# Side-chain substitutions in a minibinder for a DUF2505 protein

The starting design is a 73-residue minibinder that lays three helices against a largely nonpolar surface of its target, a DUF2505 domain-containing protein from Pseudonocardiaceae.

Target sequence: MATSTETSHEFPFPAPALLAALTDADYLRARLAAVGGAKAELVSHESADGESKAVLKQGVPADKLPSFVRSLVNGDLVIERTERWRAAGEGAVGTVVASVPGAPASINCSLQLRPSGAGAELLSALEVRVSLPFVGGKVEKAIVEQIGKLLDAENTFTLNWLRDQQ

Starting design: FHFRFSDRQERQFDRLVDAFVDFLEDKDDDDDDDDDDDDDDDERRRMRRSLYRTARRYGFRALALLFLLAAAQ

Modelled complex:
């Protein structure tokens, strides 16, 4: 069983402007620097056949946790995620896929940009699956909460970035 | 016969599991009602058992990564 949540965020920019930003390498590097954590990196960025694909590494902050936890992970605290976007009608569709290397956890987010008034709405359908008996659902809920905070921070960054580009 | 860092590592693994269980109990327990139900100790033991099983199958590093993802600030 997996844990899912759906959220939306309004932007006072047209969907094509949002799509252009979300698929721009300079934007992705800036987002990683702002909210991607230590060792964050744009690993690759391609555009072909109407689809943009970015592979990112993002750090998971561990500085607030006890030192014994940090020593167990050996300071290698990056998650790799793949973002894909494609224009669709007057908007766009996208996906984000991420996993925890060596652990039974998967993170999938389905994304949609659609016009909303003079701006656009970003819809997010996040699914987290942790395949552990008994505790999987509790761990899933906790991860969904943390990813929701990350997505909120990323959306705030996007808004500021687009305002500054104007 | 065998070289051992394992006693120190074993204590760290126990601390990891206990910290993770404490975190999971705190996440699910909004109320401080003390138990119309005496299954709390059984639930904690089941959580510990599941996390140890996870660590045996995937390694304690994988368990620590799941904990960091769930508890990141």
């Amino acid at each position: 069983m997996a844990t899912s949540t759906e959220t939306s965020h309004e932007f006072p920019f047209p969907a094509p402007a949002l799509l252009a930003a979300l698929t721009d390498a300079d934007y992705l590097r800036a987002r990683l620097a702002a909210v991607g954590g230590a060792k964050a990196e744009l690993v690759s960025h391609e555009s072909a056949d109407g689809e943009s694909k970015a592979v990112l590494k993002q750090g998971v902050p561990a500085d607030k946790l006890p030192s014994f936890v940090r020593s167990l992970v050996n300071g290698d605290l990056v998650i790799e995620r793949t973002e894909r976007w494609r224009a669709a009608g007057e908007g766009a569709v996208g996906t984000v896929v991420a996993s925890v290397p060596g652990a039974p956890a998967s993170i999938n987010c389905s994304l949609q940009l659609r016009p909303s008034g003079a701006g656009a709405e970003l819809l997010s359908a996040l699914e987290v699956r942790v395949s552990l008996p008994f505790v999987g659902g509790k761990v899933e809920k906790a991860i969904v909460e943390q990813i929701g905070k990350l997505l909120d921070a990323e959306n705030t960054f996007t808004l500021n970035w687009l305002r500054d580009q104007q | 016969f065998h070289f051992r860092f394992s006693d120190r590592q074993e204590r760290q693994f126990d601390r990891l599991v206990d910290a993770f269980v404490d975190f999971l109990e705190d996440k699910d327990d909004d109320d401080d009602d003390d138990d119309d139900d005496d299954d709390d100790d059984d639930e904690r033991r089941r959580m510990r058992r599941s996390l140890y099983r996870t660590a045996r199958r995937y390694g304690f590093r994988a368990l620590a990564l799941l904990f960091l993802l769930a508890a990141a600030q």

Binder helix 1 touches target F68, L72, V139 and A142 and forms salt bridges with target K138 and E145. Helix 2 follows the target loop from L132 to F134. Helix 3 sets leucines against target V60, L77, I79 and V100.

All structures and binding outcomes here are computed estimates, and none has been measured. Substitutions always refer to the binder, and each design is built from and compared with the reference, the best design so far.

## R15I + S50H + A71T

Problem: Is it correct to say that R15I + S50H + A71T outperforms the reference in predicted binding?

Solution: Incorrect; it is predicted to underperform. Binder I15 still touches target F68, and position 71 still only grazes target Q146. On helix 2, H50 rests against target P133 and F134 but loses serine's hydrogen bond to the P133 backbone and its contact with target V135, a plausible cost.

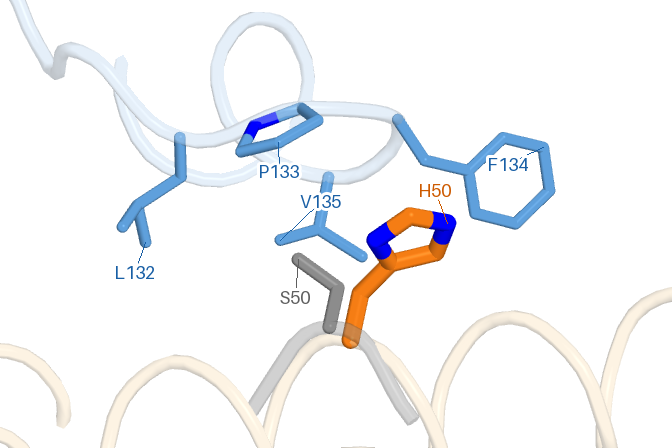
S50H beside target P133, F134 and V135, with the old side chain gray, the new one orange and target residues blue. Throughout, dashed lines are the polar contacts of just the one model drawn; the description keeps to bonds found in a majority of the models.

## R15H + L51E

Problem: Should I prioritize R15H + L51E when choosing which binders to make?

Solution: No; predicted binding falls sharply, and the binder cannot be placed with confidence. In the reference, binder R15 lies against target F68 and binder L51 skims target V135. A charged glutamate may be unwelcome beside that nonpolar valine.

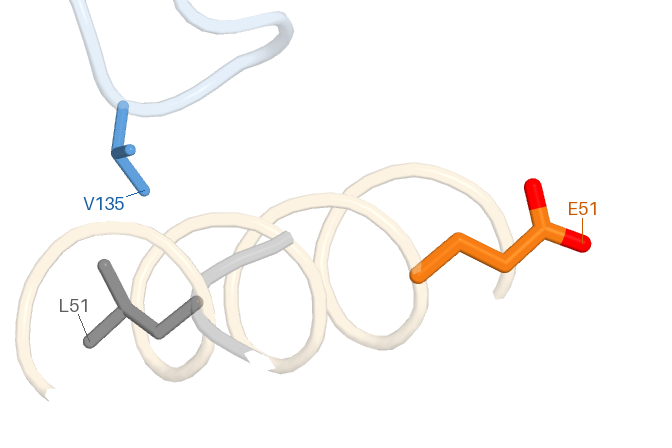
L51E near target V135, overlaid on the reference pose.

## S50W + A64W + L68M

Problem: Does S50W + A64W + L68M make the modelled association less stable?

Solution: Yes, predicted stability drops greatly, leaving no reliable arrangement. Tryptophans replace two small residues, one hydrogen-bonded to target P133 and one just reaching target L72 and V73, so crowding is possible. Methionine also replaces a leucine nestled among target V60, A62, L65 and L77.

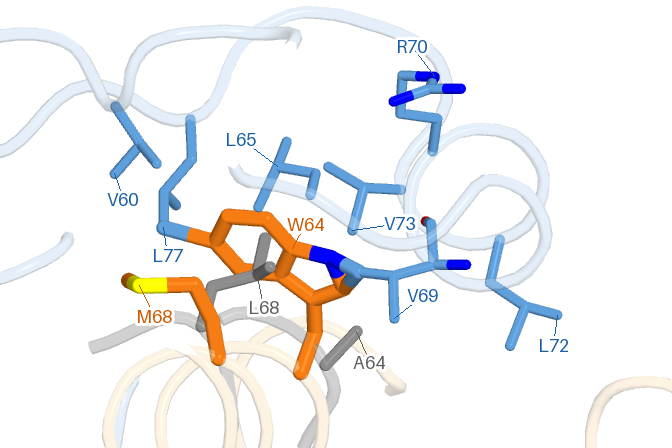
L68M and A64W among target V60, L65, L72, V73 and L77.

## R15I + R61Y + A62L

Problem: Is R15I + R61Y + A62L expected to make the binder stick better?

Solution: No, predicted binding is much worse, and placement is uncertain. R61Y removes the arginine that hydrogen-bonds to the target V73 backbone, while A62L adds bulk against target A103. R15I, beside target F68, appeared earlier in a design that kept its pose, which casts suspicion on the helix 3 pair.

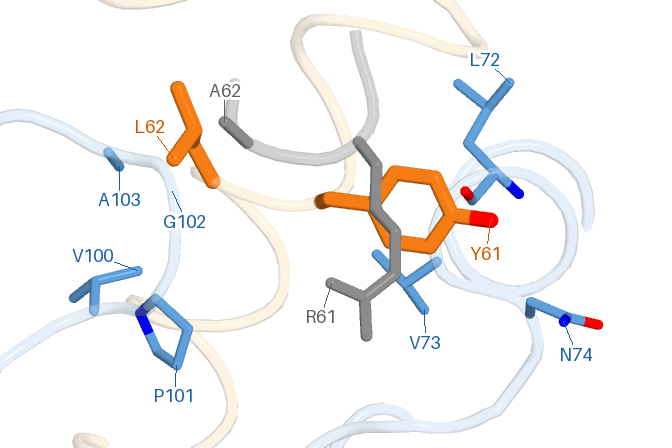
A62L and R61Y near target V73, G102 and A103, overlaid on the reference pose.

## L24P + A71P

Problem: Does L24P + A71P outperform the reference in predicted binding?

Solution: No; it is predicted to underperform badly, with no dependable pose. Binder L24 normally contacts target V135, K138 and V139, while A71 lies near target Q146. Proline lacks the backbone NH that a helix needs, so helices 1 and 3 may both be distorted.

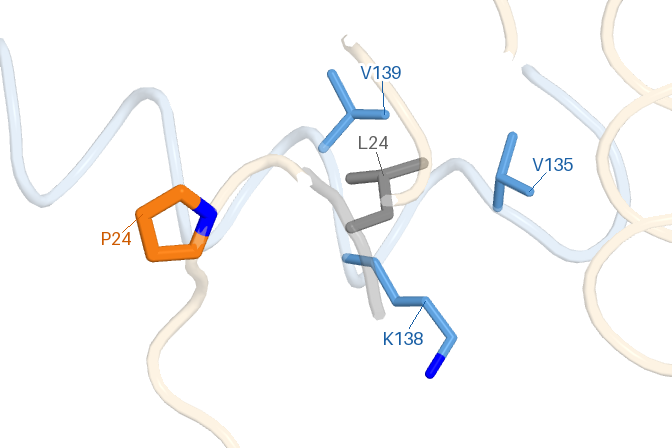
L24P beside target V135, K138 and V139, overlaid on the reference pose.

## R46I + L66I + A70W

Problem: Should I prioritize R46I + L66I + A70W?

Solution: No; expected binding falls steeply, and the complex is poorly defined. Isoleucines replace the side chains resting on target F134 and A103, respectively. Binder A70 faces target V139, A142 and I143, where its light contact need not mean there is room for tryptophan.

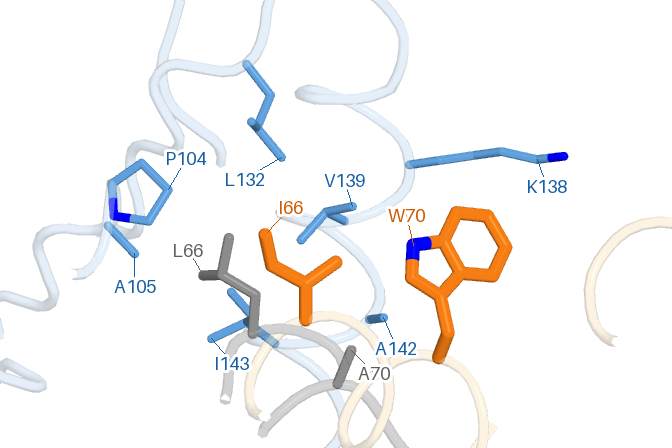
L66I and A70W near target P104, L132, V139 and I143.

## L16D + Y58I

Problem: Does L16D + Y58I make the modelled association less stable?

Solution: Yes, it is predicted to be far less stable, with no trustworthy placement. Aspartate puts a charge where binder L16 meets target L72, and isoleucine removes the ring lying on target P104. Either could weaken nonpolar packing.

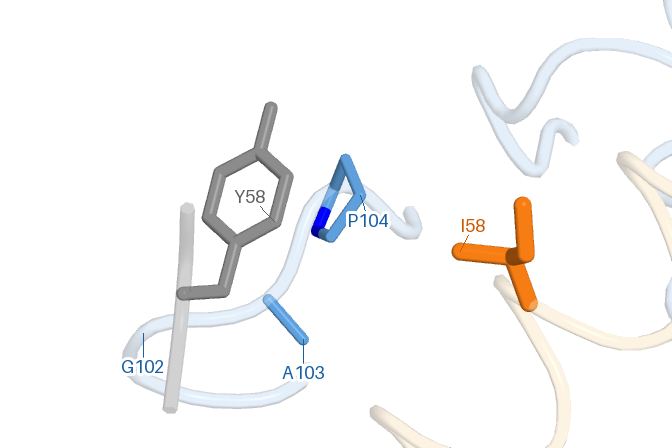
Y58I near target G102, A103 and P104, overlaid on the reference pose.

## D28E + A62K + L66Y

Problem: Is D28E + A62K + L66Y expected to help the binder stick?

Solution: No, it makes predicted binding worse. Binder E28 keeps the salt bridge to target K138 but loses the packing against it. K62 and Y66 hydrogen-bond to the backbones of target G102 and P104, and Y66 also reaches target V130 and L132. Both leave target A103, however, and binder S50 leaves target V135. The new bonds apparently do not repay these losses.

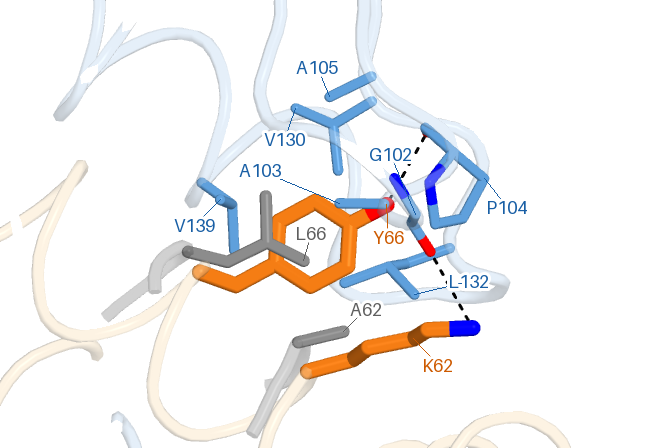
L66Y and A62K beside target G102, A103, P104, V130 and L132.

## F20H + F23N + A64G

Problem: Is it correct that F20H + F23N + A64G beats the reference in predicted binding?

Solution: Incorrect; it is predicted to fall far short, and its position is unresolved. Polar side chains replace the phenylalanines covering target V139 and A142, probably sacrificing hydrophobic burial. Glycine near target L72 and V73 may also loosen binder helix 3.

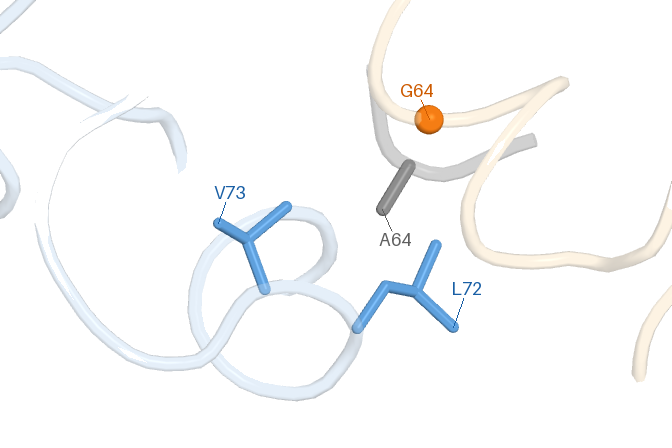
A64G beside target L72 and V73.

## D28Q + S50P + R61H

Problem: Does D28Q + S50P + R61H deserve priority?

Solution: No; computed binding drops heavily, and no convincing pose emerges. The original residues make a salt bridge with target K138 and hydrogen bonds to the backbones of target P133 and V73. Glutamine lacks the charge, proline lacks the hydroxyl, and histidine lacks arginine's reach, so all three links are at risk.

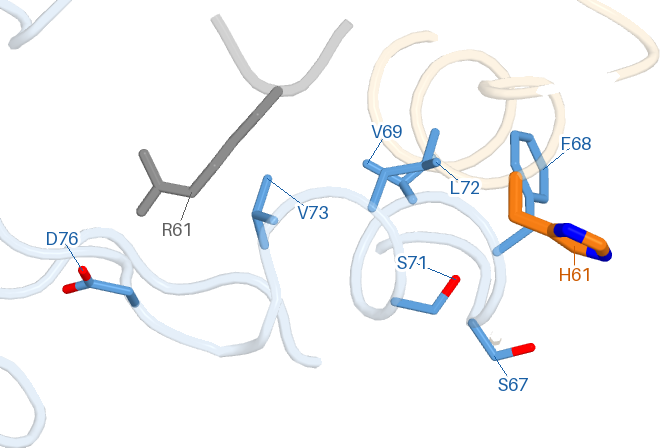
R61H near target L72 and V73, overlaid on the reference pose.

## R15S + K27Q + L66M

Problem: Does R15S + K27Q + L66M make the modelled association less stable?

Solution: No, predicted stability is about the same. Binder S15 lets go of target F68, which binder Q12 picks up, and Q27 loses the salt bridge to target E145. Flexible M66 keeps target A103 and adds P104, A105 and V130. Gains may offset losses, or the lost contacts may matter little.

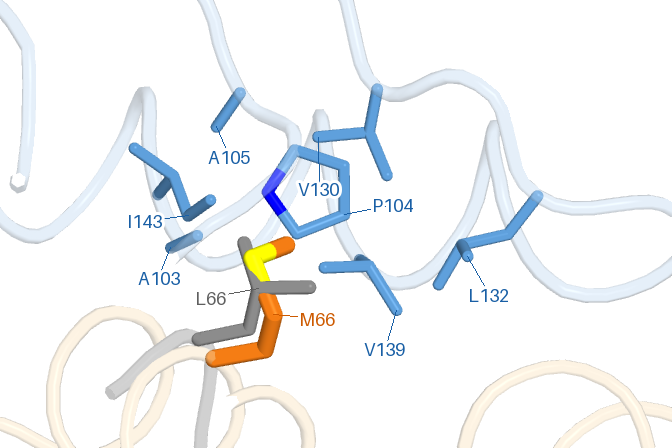
L66M beside target A103, P104, A105 and V130.

## R46I + L66R

Problem: Is R46I + L66R expected to make the binder stick better?

Solution: No, predicted binding is far worse, without a credible placement. Isoleucine shortens the side chain lying on target F134, and arginine brings charge to the nonpolar patch around target A103. Both designs containing R46I fare poorly, but both also alter binder position 66.

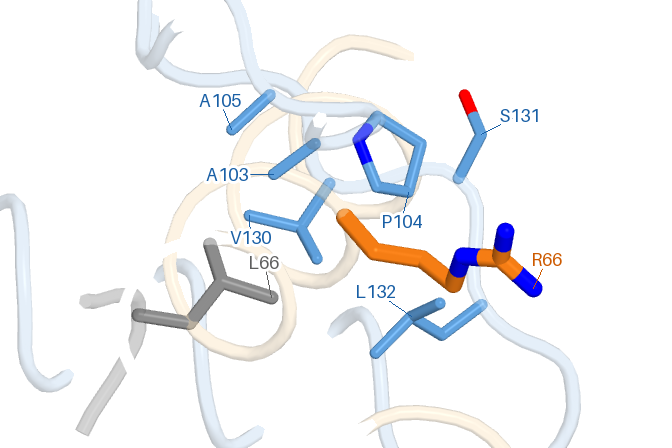
L66R near target A103, P104, V130 and L132, overlaid on the reference pose.

## L66W + F67I

Problem: Does L66W + F67I outperform the reference in predicted binding?

Solution: No; it is predicted to underperform by a wide margin, and its contacts are uncertain. Tryptophan may be too bulky beside target A103. F67I removes a ring that only brushes target V69 but could also support the binder's own fold.

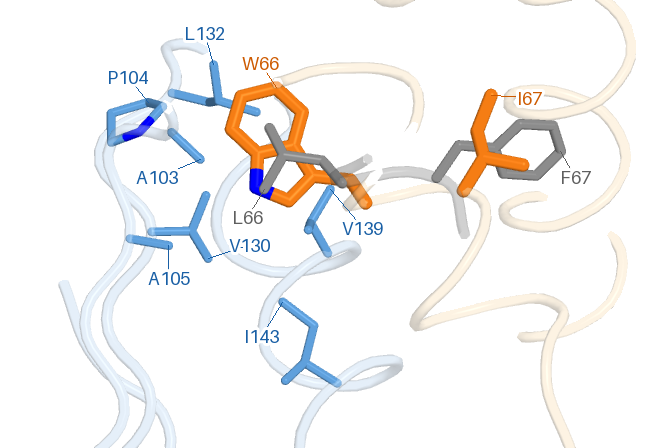
L66W and F67I, with target A103, P104, V130 and L132.

## L66H + L68F

Problem: Should I prioritize L66H + L68F?

Solution: No; predicted binding falls a long way, and the pose is in doubt. Histidine puts a polar ring by target A103, while phenylalanine may overfill the space among target V60, A62, L65 and L77.

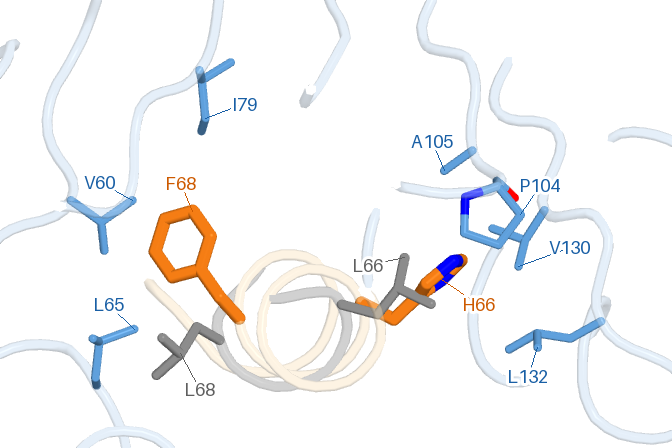
L68F and L66H near target V60, L65, I79 and P104.

## R61A + L69S

Problem: Does R61A + L69S make the modelled association less stable?

Solution: Yes, it is predicted to be less stable. Binder A61 loses the hydrogen bond to target V73. Small, polar S69 keeps target I143 but gives up I79 and V100. Neighboring binder residues find new contacts along target V100 to G102, seemingly too little to compensate.

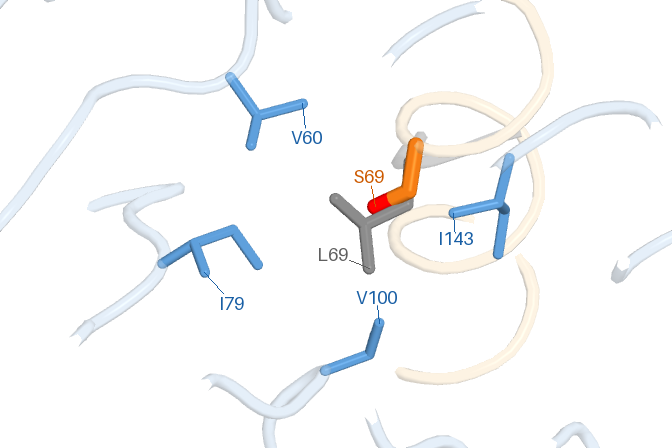
L69S among target V60, I79, V100 and I143.

## F67Y + L68I

Problem: Is F67Y + L68I expected to make the binder stick better?

Solution: Yes, it improves predicted binding and becomes the reference. Binder Y67 settles against target L65 and V69, where phenylalanine only brushed V69. I68 keeps leucine's partners, target V60, A62, L65 and L77, and adds V69 and V73. Similar-sized side chains with different shapes seem to fit this hydrophobic patch more fully, though neither substitution is tested alone.

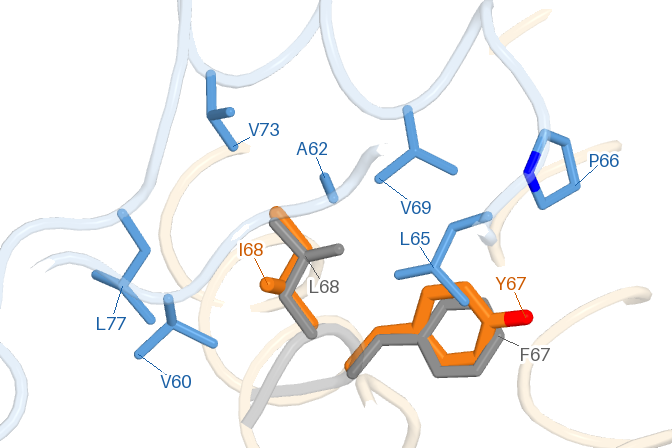
L68I and F67Y among target V60, A62, L65, V69, V73 and L77.

## Q12E + L65M + Q73N

Problem: Is it correct that Q12E + L65M + Q73N outperforms the reference in predicted binding?

Solution: Incorrect; predicted performance is on par, so the reference stays. Binder E12 loses glutamine's hydrogen bond to target S71, and M65 keeps target L77 and V100 but leaves V73. The backbone of binder N73 takes over the hydrogen bond to target Q146 from binder A72. These shifts appear to cost little overall.

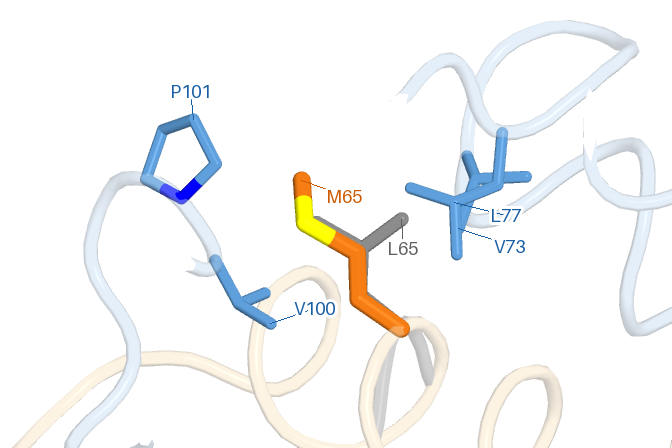
L65M beside target V73, L77 and V100.

## S50M + Y67W + Q73Y

Problem: Should I prioritize S50M + Y67W + Q73Y?

Solution: No; predicted binding falls sharply. Binder M50 loses the hydrogen bond to target P133, and W67 trades target L65 for P66. Y73 gains a hydrogen bond to target Q58 and contacts with V60 and I79, yet binder I68 loses target A62 and V73, and binder A62 loses target A103. The larger side chains may push helix 3 out of place.

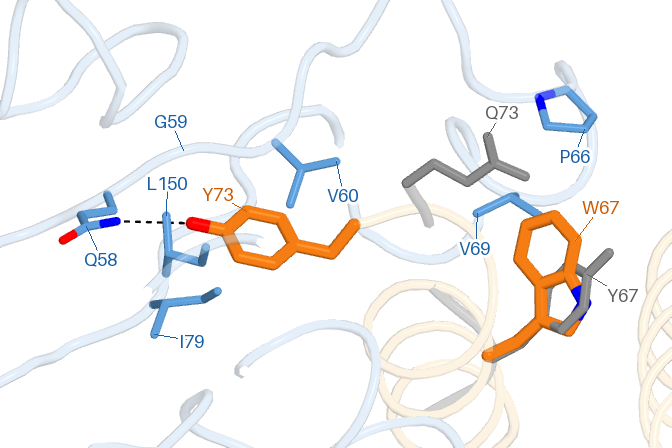
Q73Y and Y67W near target Q58, V60, P66, V69 and I79, with the reference binder overlaid on the new pose.

## F13L + T54S + L65A

Problem: Does F13L + T54S + L65A make the modelled association less stable?

Solution: No, it is predicted to be more stable and becomes the reference. Binder L13 leaves target L72, S54 only skims target L132, and A65 keeps target L77 while dropping V73 and V100. Binder F60 now meets target L72. Smaller side chains may let the helices settle, but the contacts, mostly losses, do not explain the gain.

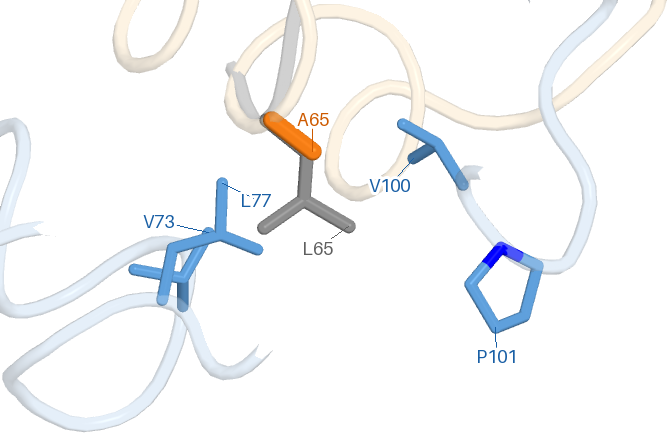
L65A beside target V73, L77 and V100.

## What the target wants

The best design overall carries F13L + T54S + L65A + F67Y + L68I and is predicted, with a confidently modelled interface, to bind better than the start.

Final design: FHFRFSDRQERQLDRLVDAFVDFLEDKDDDDDDDDDDDDDDDERRRMRRSLYRSARRYGFRALAALYILAAAQ

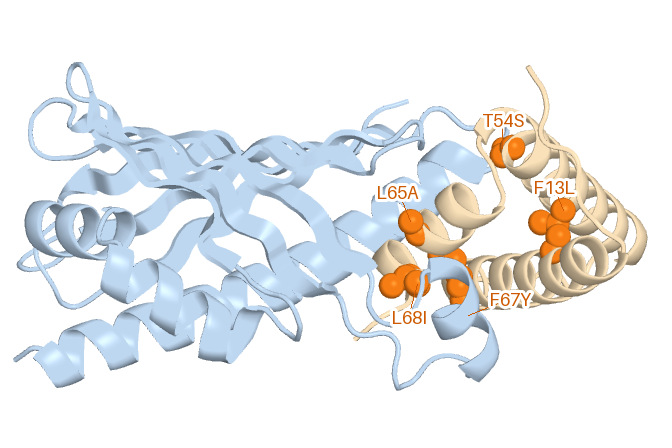
The final complex, with the target pale blue, the binder pale orange and side chains that differ from the start as orange spheres.

The predictions favor close-fitting hydrophobic side chains on binder helix 3: Y67 against target L65 and V69, I68 among target V60, V69, V73 and L77, and L69 against target I79 and I143. Binder positions 62 and 64 stay alanine, alanine also serves at 65, and 66 accepts leucine or methionine.

On binder helix 1, they favor nonpolar L16, F20, F23 and L24 over target L72, V139 and A142. Acidic binder residues 28 and 43 pair with target K138, binder R46 and M47 cover target F134, and binder Y58 rests on target P104. Small binder S50 hydrogen-bonds to the target P133 backbone, and every design replacing it fares worse.

The predictions disfavor helix prolines, polar or charged groups on nonpolar patches, and large rings at binder positions 50, 64, 66, 68 and 70. Because every design changes several residues, these preferences are inferences, and extra contacts alone do not ensure better predicted binding.